The target, a transcription factor, poses a problem of mixed chemistry. Its binding site spreads over helices, strands and loops, where hydrocarbon and aromatic side chains lie among charged ones. A partner must cover the greasy surface while accommodating polar groups that would otherwise keep their water. The binder is a 64-residue minibinder built on two helices.

Target sequence: MANRKDIVRRISDKTGYYMQDIEEILNAEAESIYELLKEGNDKIKYHKFYQIEVETREPKEAWDGLNKRYFQIPEKKYIKFRPMSELEKVIKEINEEE

Starting binder: SSKREEIKEDLILMLEIIIFTMISLLELFKNDPDADSEYGKNMIESLKENIKEAESMLDEVESM

Backbone model:
């Protein structure tokens, strides 16, 4: 299993940029995505790699049989990474070879 | 190296980049002043789940 340094090294080898510069760019990418999510963007597409979505479970009422009353289940937001179709296509091609 | 192995290596790199991004986001949300809020807790929990799923997918691809 590769760690963060291995990923940075591989990108550095492919691009010719210093590992320190690659790490700074990747950290800035993550900070930018974080800021976009905090600003309320519910969908971020990173062309050919992945899509980030914030999904919302709507609030609803539920019955509490123990206390004999209704209560509100609050709204819940959660993040989901979805691989883009290019990634799924590659997985499918590999699996079709035995 | 064969074309299949080149595609596999590219897929591994793409998954590793995705996992790196998720781990970086997890640390950002953990260090946010709102980490203990309902929103912050939900983001941290769902990021952990996404990382686990992506690591499982990476393991599967590496074993192909």
């Amino acid at each position: 299993m590769a760690n963060r340094k291995d990923i940075v090294r591989r990108i550095s080898d492919k691009t010719g940029y210093y590992m320190q510069d690659i790490e700074e760019i990747l950290n800035a990418e993550a900070e930018s995505i974080y800021e976009l999510l905090k600003e309320g963007n519910d969908k971020i597409k990173y062309h050919k790699f992945y899509q980030i979505e914030v999904e919302t479970r709507e609030p609803k009422e539920a019955w509490d049989g123990l206390n004999k009353r209704y209560f509100q289940i609050p709204e819940k937001k959660y993040i989901k990474f979805r691989p883009m179709s290019e990634l799924e296509k590659v997985i499918k091609e590999i699996n079709e070879e035995e | 190296s064969s074309k299949r192995e080149e595609i596999k290596e590219d897929l591994i790199l793409m998954l590793e980049i995705i996992i790196f991004t998720m781990i970086s986001l997890l640390e950002l949300f953990k260090n946010d002043p709102d980490a203990d809020s309902e929103y912050g807790k939900n983001m941290i929990e769902s990021l952990k789940e996404n990382i686990k799923e992506a690591e499982s997918m990476l393991d599967e691809v590496e074993s192909m």

Every structure and binding outcome here comes from computation rather than experiment. Each mutant alters the binder and is compared with the current lead, initially the starting design.

## Mutant 1: N50D

The N50D change is predicted to be neutral for binding. From the second helix, N50 hydrogen-bonds to the backbone of target strand residues I79 and F81. Aspartate loses the I79 bond but forms a salt bridge with target K80, apparently an even trade. The lead stands.

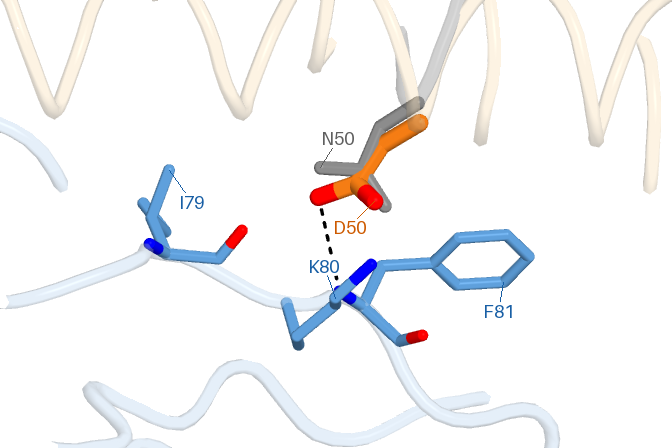
N50D beside target I79, K80 and F81, with the old side chain gray, the new one orange and target residues blue. These views use one predicted model apiece and draw its polar contacts as dashes; only those that persist from model to model count as bonds in the text.

## Mutant 2: L13Y

The L13Y variant is modelled to bind about as tightly as the current lead and is set aside. In the first helix, leucine lies against target R10 and K14, whereas tyrosine meets target I11 and K14. The ring seems to relocate contact without improving it.

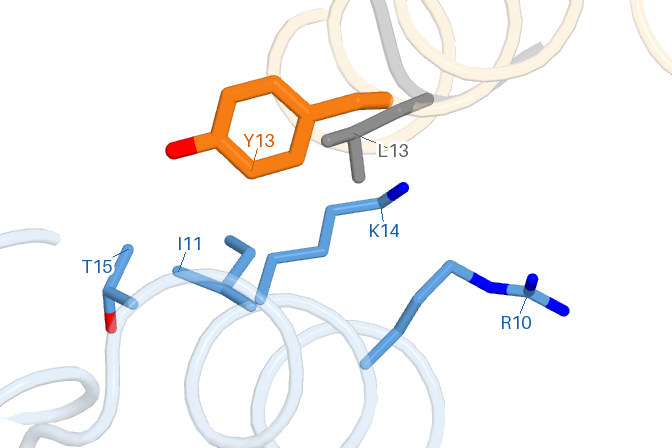
L13Y with target R10, I11, K14 and T15.

## Mutant 3: R4N

With R4N, the complex is expected to form about as readily, so arginine stays. Near the binder's N-terminus, it bonds to the backbone of target I94 and pairs with target E97. Asparagine offers only a hydrogen bond to E97, suggesting that the salt bridge is dispensable here.

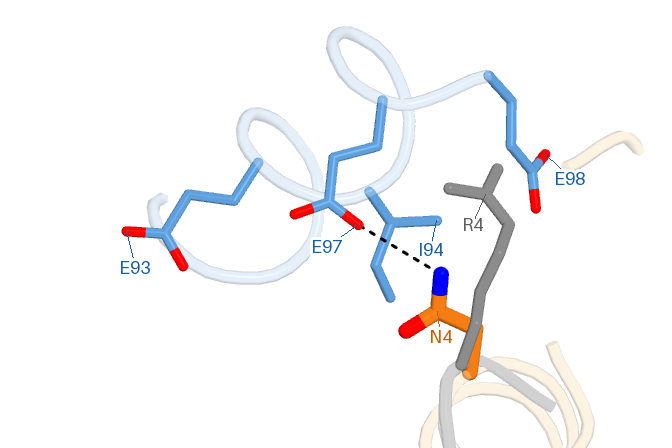
R4N with target E93, I94, E97 and E98.

## Mutant 4: N50F

The N50F change is computed to be neutral and is not kept. Phenylalanine cannot make asparagine's hydrogen bonds to the target backbone, but it rests against target F81. Aromatic contact may compensate for the lost polar bonds.

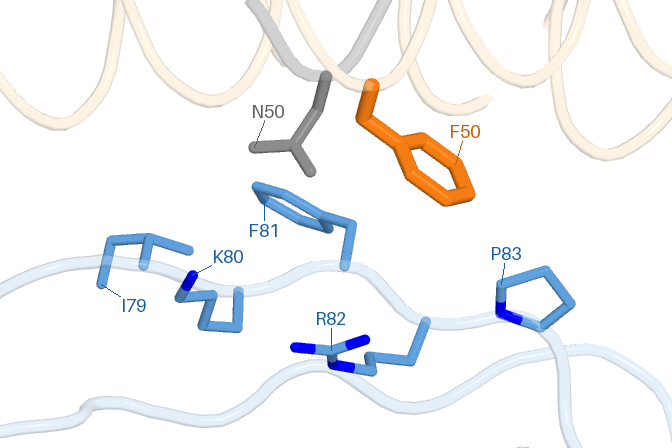
N50F with target I79, K80, F81 and P83.

## Mutant 5: E16Y

The E16Y variant is predicted to bind more tightly and becomes the current lead. In the first helix, glutamate touches target I7 and forms a salt bridge with target R10. Tyrosine both hydrogen-bonds to R10 and lies against it. A ring can cover arginine's broad surface, which may be worth more than a charge pair competing with water.

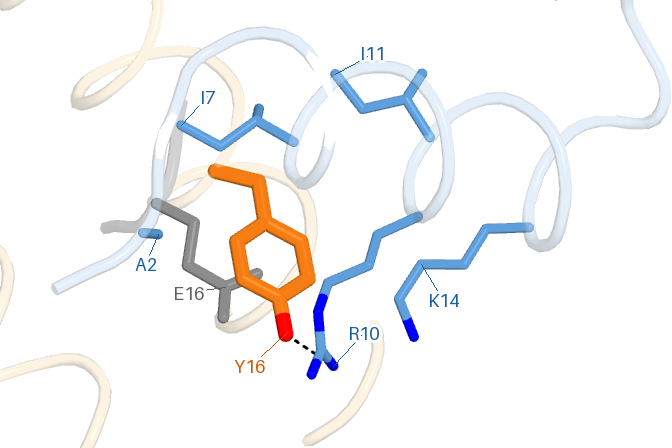
E16Y with target I7, R10, I11 and K14.

## Mutant 6: Y16E and M43L

With Y16E and M43L, the complex is expected to form less readily, and both are dropped. The restored glutamate touches target A2 and I7 but loses hold of R10. In the second helix, leucine meets target Y78 and I79 just as methionine does. Given the previous mutant, losing tyrosine is the likelier cause, though M43L is not tested alone.

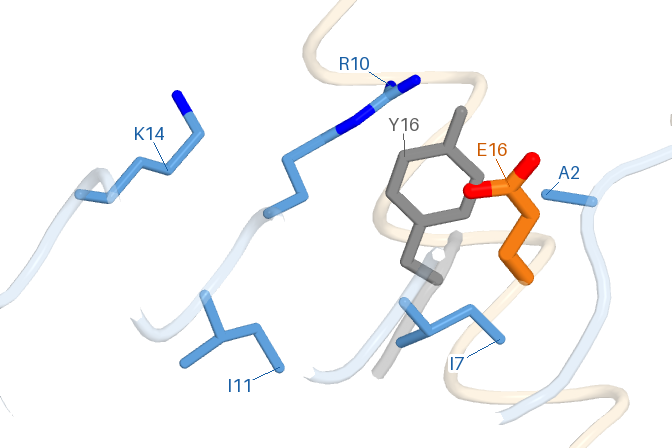
Y16E with target A2, I7 and R10.

## Mutant 7: E38P

The E38P change is predicted to be neutral, leaving the lead in place. Glutamate only grazes target K76, and proline makes no lasting contact. Proline often disrupts helices, but its position near the start of the second helix may make it tolerable.

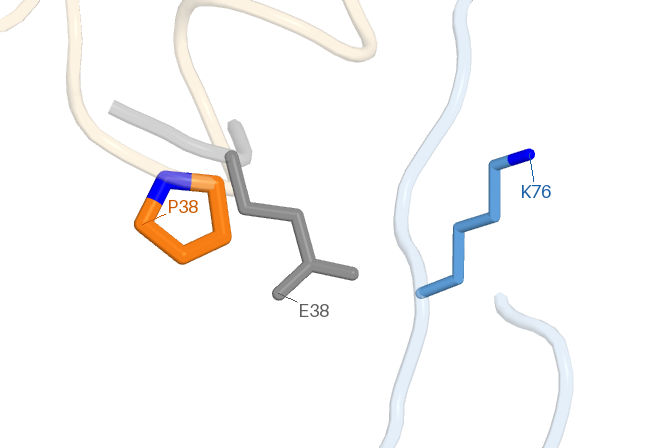
E38P with target K76.

## Mutant 8: M14E

The M14E variant is modelled to bind far more tightly and becomes the current lead. From the first helix, methionine touches F49 in a target loop. Glutamate keeps that contact and adds a hydrogen bond to target H47, while binder L11 and I18 also gain contacts with the loop. A directional bond to histidine plausibly seats this whole stretch of helix.

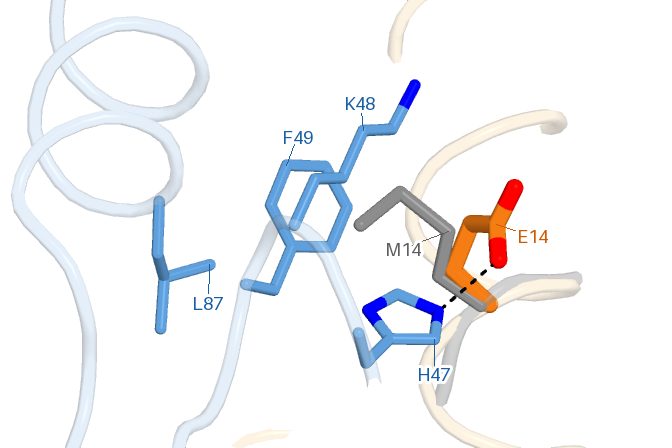
M14E with target H47, K48 and F49.

## Mutant 9: L11N and L13G

With L11N and L13G in the first helix, the complex is expected to form far less readily, and neither is kept. Asparagine still reaches target F49 and V90, but puts a polar amide against nonpolar surface. Glycine gives up leucine's contacts with target I11 and K14 and may loosen the helix. Either could account for the loss.

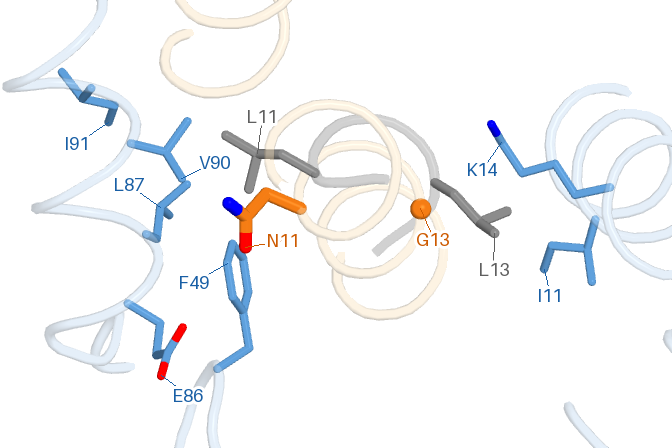
L11N and L13G with target I11, K14, F49 and V90.

## Mutant 10: I18H

The I18H change is computed to be neutral, so isoleucine remains. This first-helix position nestles among target Y46, H47, Y50 and F81. Histidine retains these neighbors and hydrogen-bonds to Y46, a gain perhaps offset by the cost of burying a polar ring.

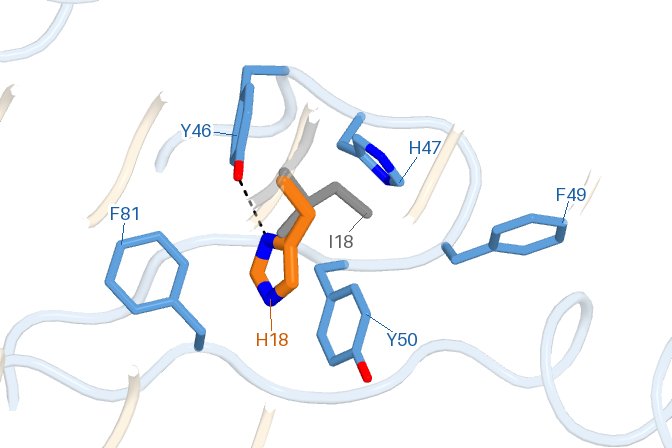
I18H with target Y46, H47, Y50 and F81.

## Mutant 11: L26I and L47F

The variant carrying L26I and L47F is predicted to bind far less tightly and is discarded. Neither residue at position 26 makes steady contact with the target, and either residue at 47 touches target I79. These contacts do not explain the result. Altered packing between the binder's helices is one possibility.

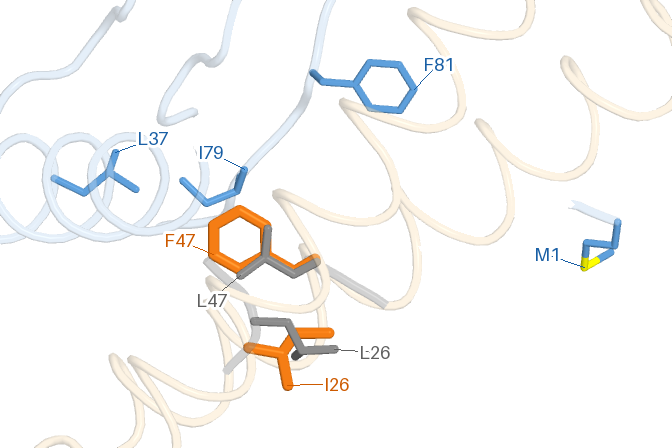
L26I and L47F with target M1, L37, I79 and F81.

## Mutant 12: E55F

With E55F, the complex is expected to form far less readily, so glutamate stays. In the second helix, it lies against target M1. The mutant yields no reliable binding arrangement, which leaves phenylalanine's contacts unknown and the cause uncertain.

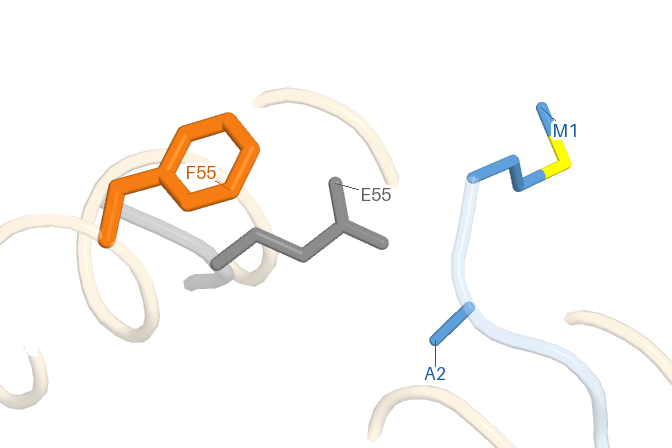
E55F, laid onto the earlier design's pose, with target M1 and A2.

## Mutant 13: K3R and L28Y

The K3R and L28Y changes together are predicted to help binding, and both enter the current lead. Arginine, like lysine, only brushes target E97. Late in the first helix, tyrosine takes over leucine's contacts with target A30, E31 and Y34, and may cover them more fully. Binder D10 also gains a salt bridge with target K48. Neither change can be credited alone.

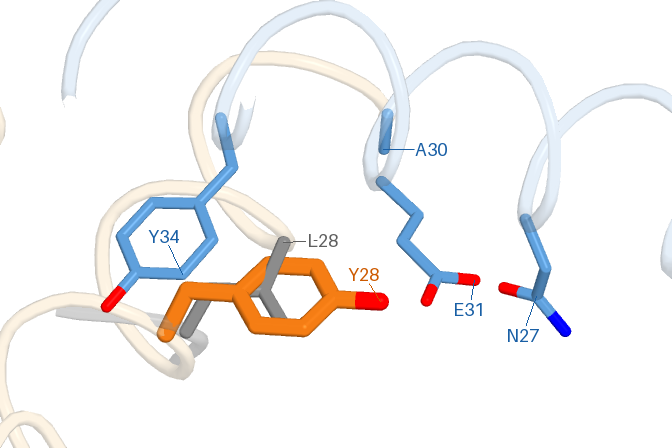
L28Y with target N27, A30, E31 and Y34.

## Mutant 14: Y39F and E55D

The variant with Y39F and E55D, both in the second helix, is modelled to bind less tightly and is dropped. Phenylalanine preserves tyrosine's contact with target K77. Aspartate still touches target M1 but loses the hydrogen bond that E55 now makes to the target's A2 backbone. Shorter reach may be responsible, although the missing hydroxyl could also matter.

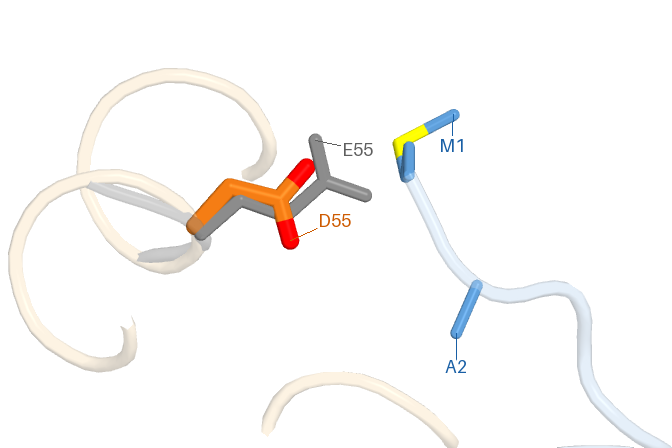
E55D with target M1 and A2.

## Mutant 15: I18H and N50S

With I18H and N50S, the complex is expected to form less readily, and the lead holds. Histidine again bonds to target Y46. Serine touches target F81 but loses asparagine's bonds to the target backbone, with no salt bridge or ring to compensate. Suspicion falls on N50S, although I18H was neutral only in an earlier lead.

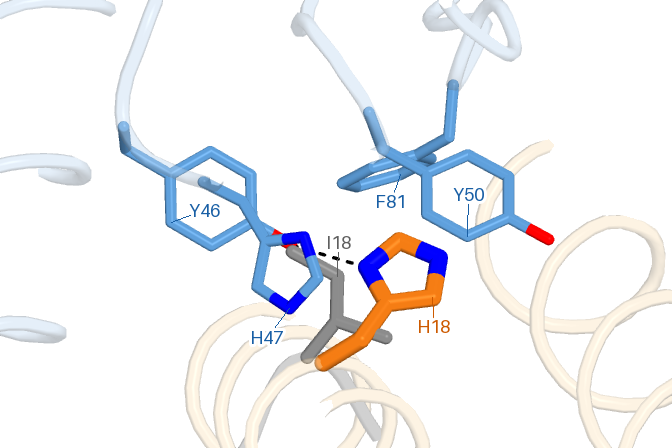
I18H with target Y46, H47, Y50 and F81.

## Mutant 16: T21Y

The T21Y change is predicted to hurt binding greatly and is not kept. Midway along the first helix, threonine hydrogen-bonds to target Y46 and touches target F81. Tyrosine bonds to target E29 instead and presses against target L26, A30 and Y46, while binder D10 loses its pairing with target K48. Despite its wider reach, the ring is probably too bulky and displaces the helix.

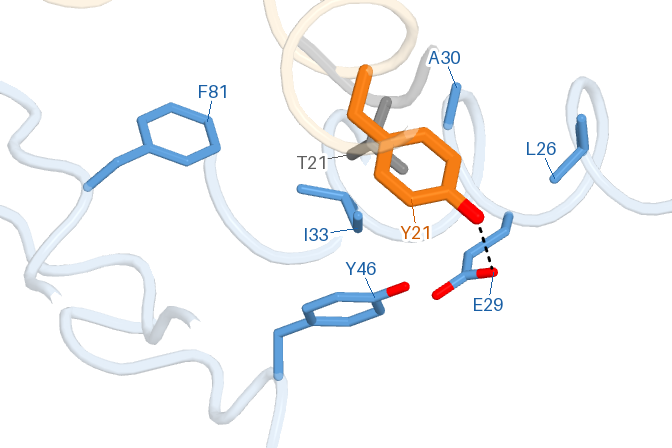
T21Y with target L26, E29, A30, Y46 and F81.

## What the target asks of a binder

The best design overall carries K3R, M14E, E16Y and L28Y. It is predicted to bind far better than the starting design, with a confidently modelled interface.

Final binder: SSRREEIKEDLILELYIIIFTMISLLEYFKNDPDADSEYGKNMIESLKENIKEAESMLDEVESM

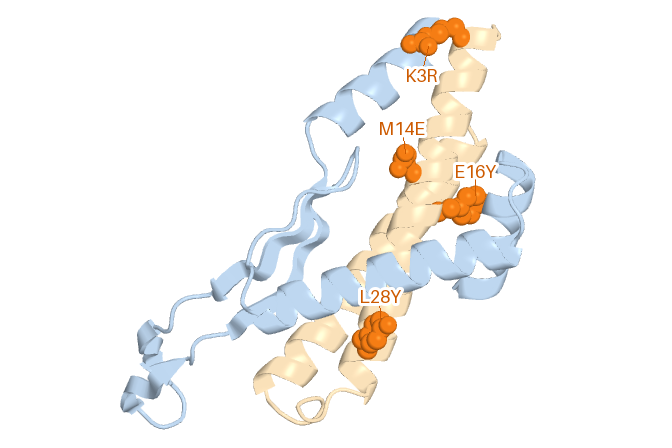
The final complex, with the target pale blue, the binder pale orange and side chains that differ from the start as orange spheres.

The predictions favor a largely nonpolar first helix with well-placed hydrogen bonds. The clearest preferences are for glutamate at binder position 14, bonding to target H47, and tyrosine at 16, covering target R10. Tyrosine at 28, beside target Y34, is supported only together with R3.

In the model, binder L11 covers target F49, L87 and V90, and binder I18 fills the aromatic cluster around target Y50. Binder F20, L25 and F29 extend the nonpolar face, though they remain untested. Position 21 appears to need a small side chain such as threonine. On the second helix, S46 and N50 bond to the target's strand backbone, with aspartate or phenylalanine also tolerated at 50, while glutamate suits 55, beside the target's N-terminus.

The predictions argue against tyrosine at 21, phenylalanine at 55, and stripping hydrocarbon from 11 and 13 together. Even modest substitutions are disfavored in the pairs L26I with L47F, Y39F with E55D, and I18H with N50S. A new contact seems to pay only when the surrounding fit survives.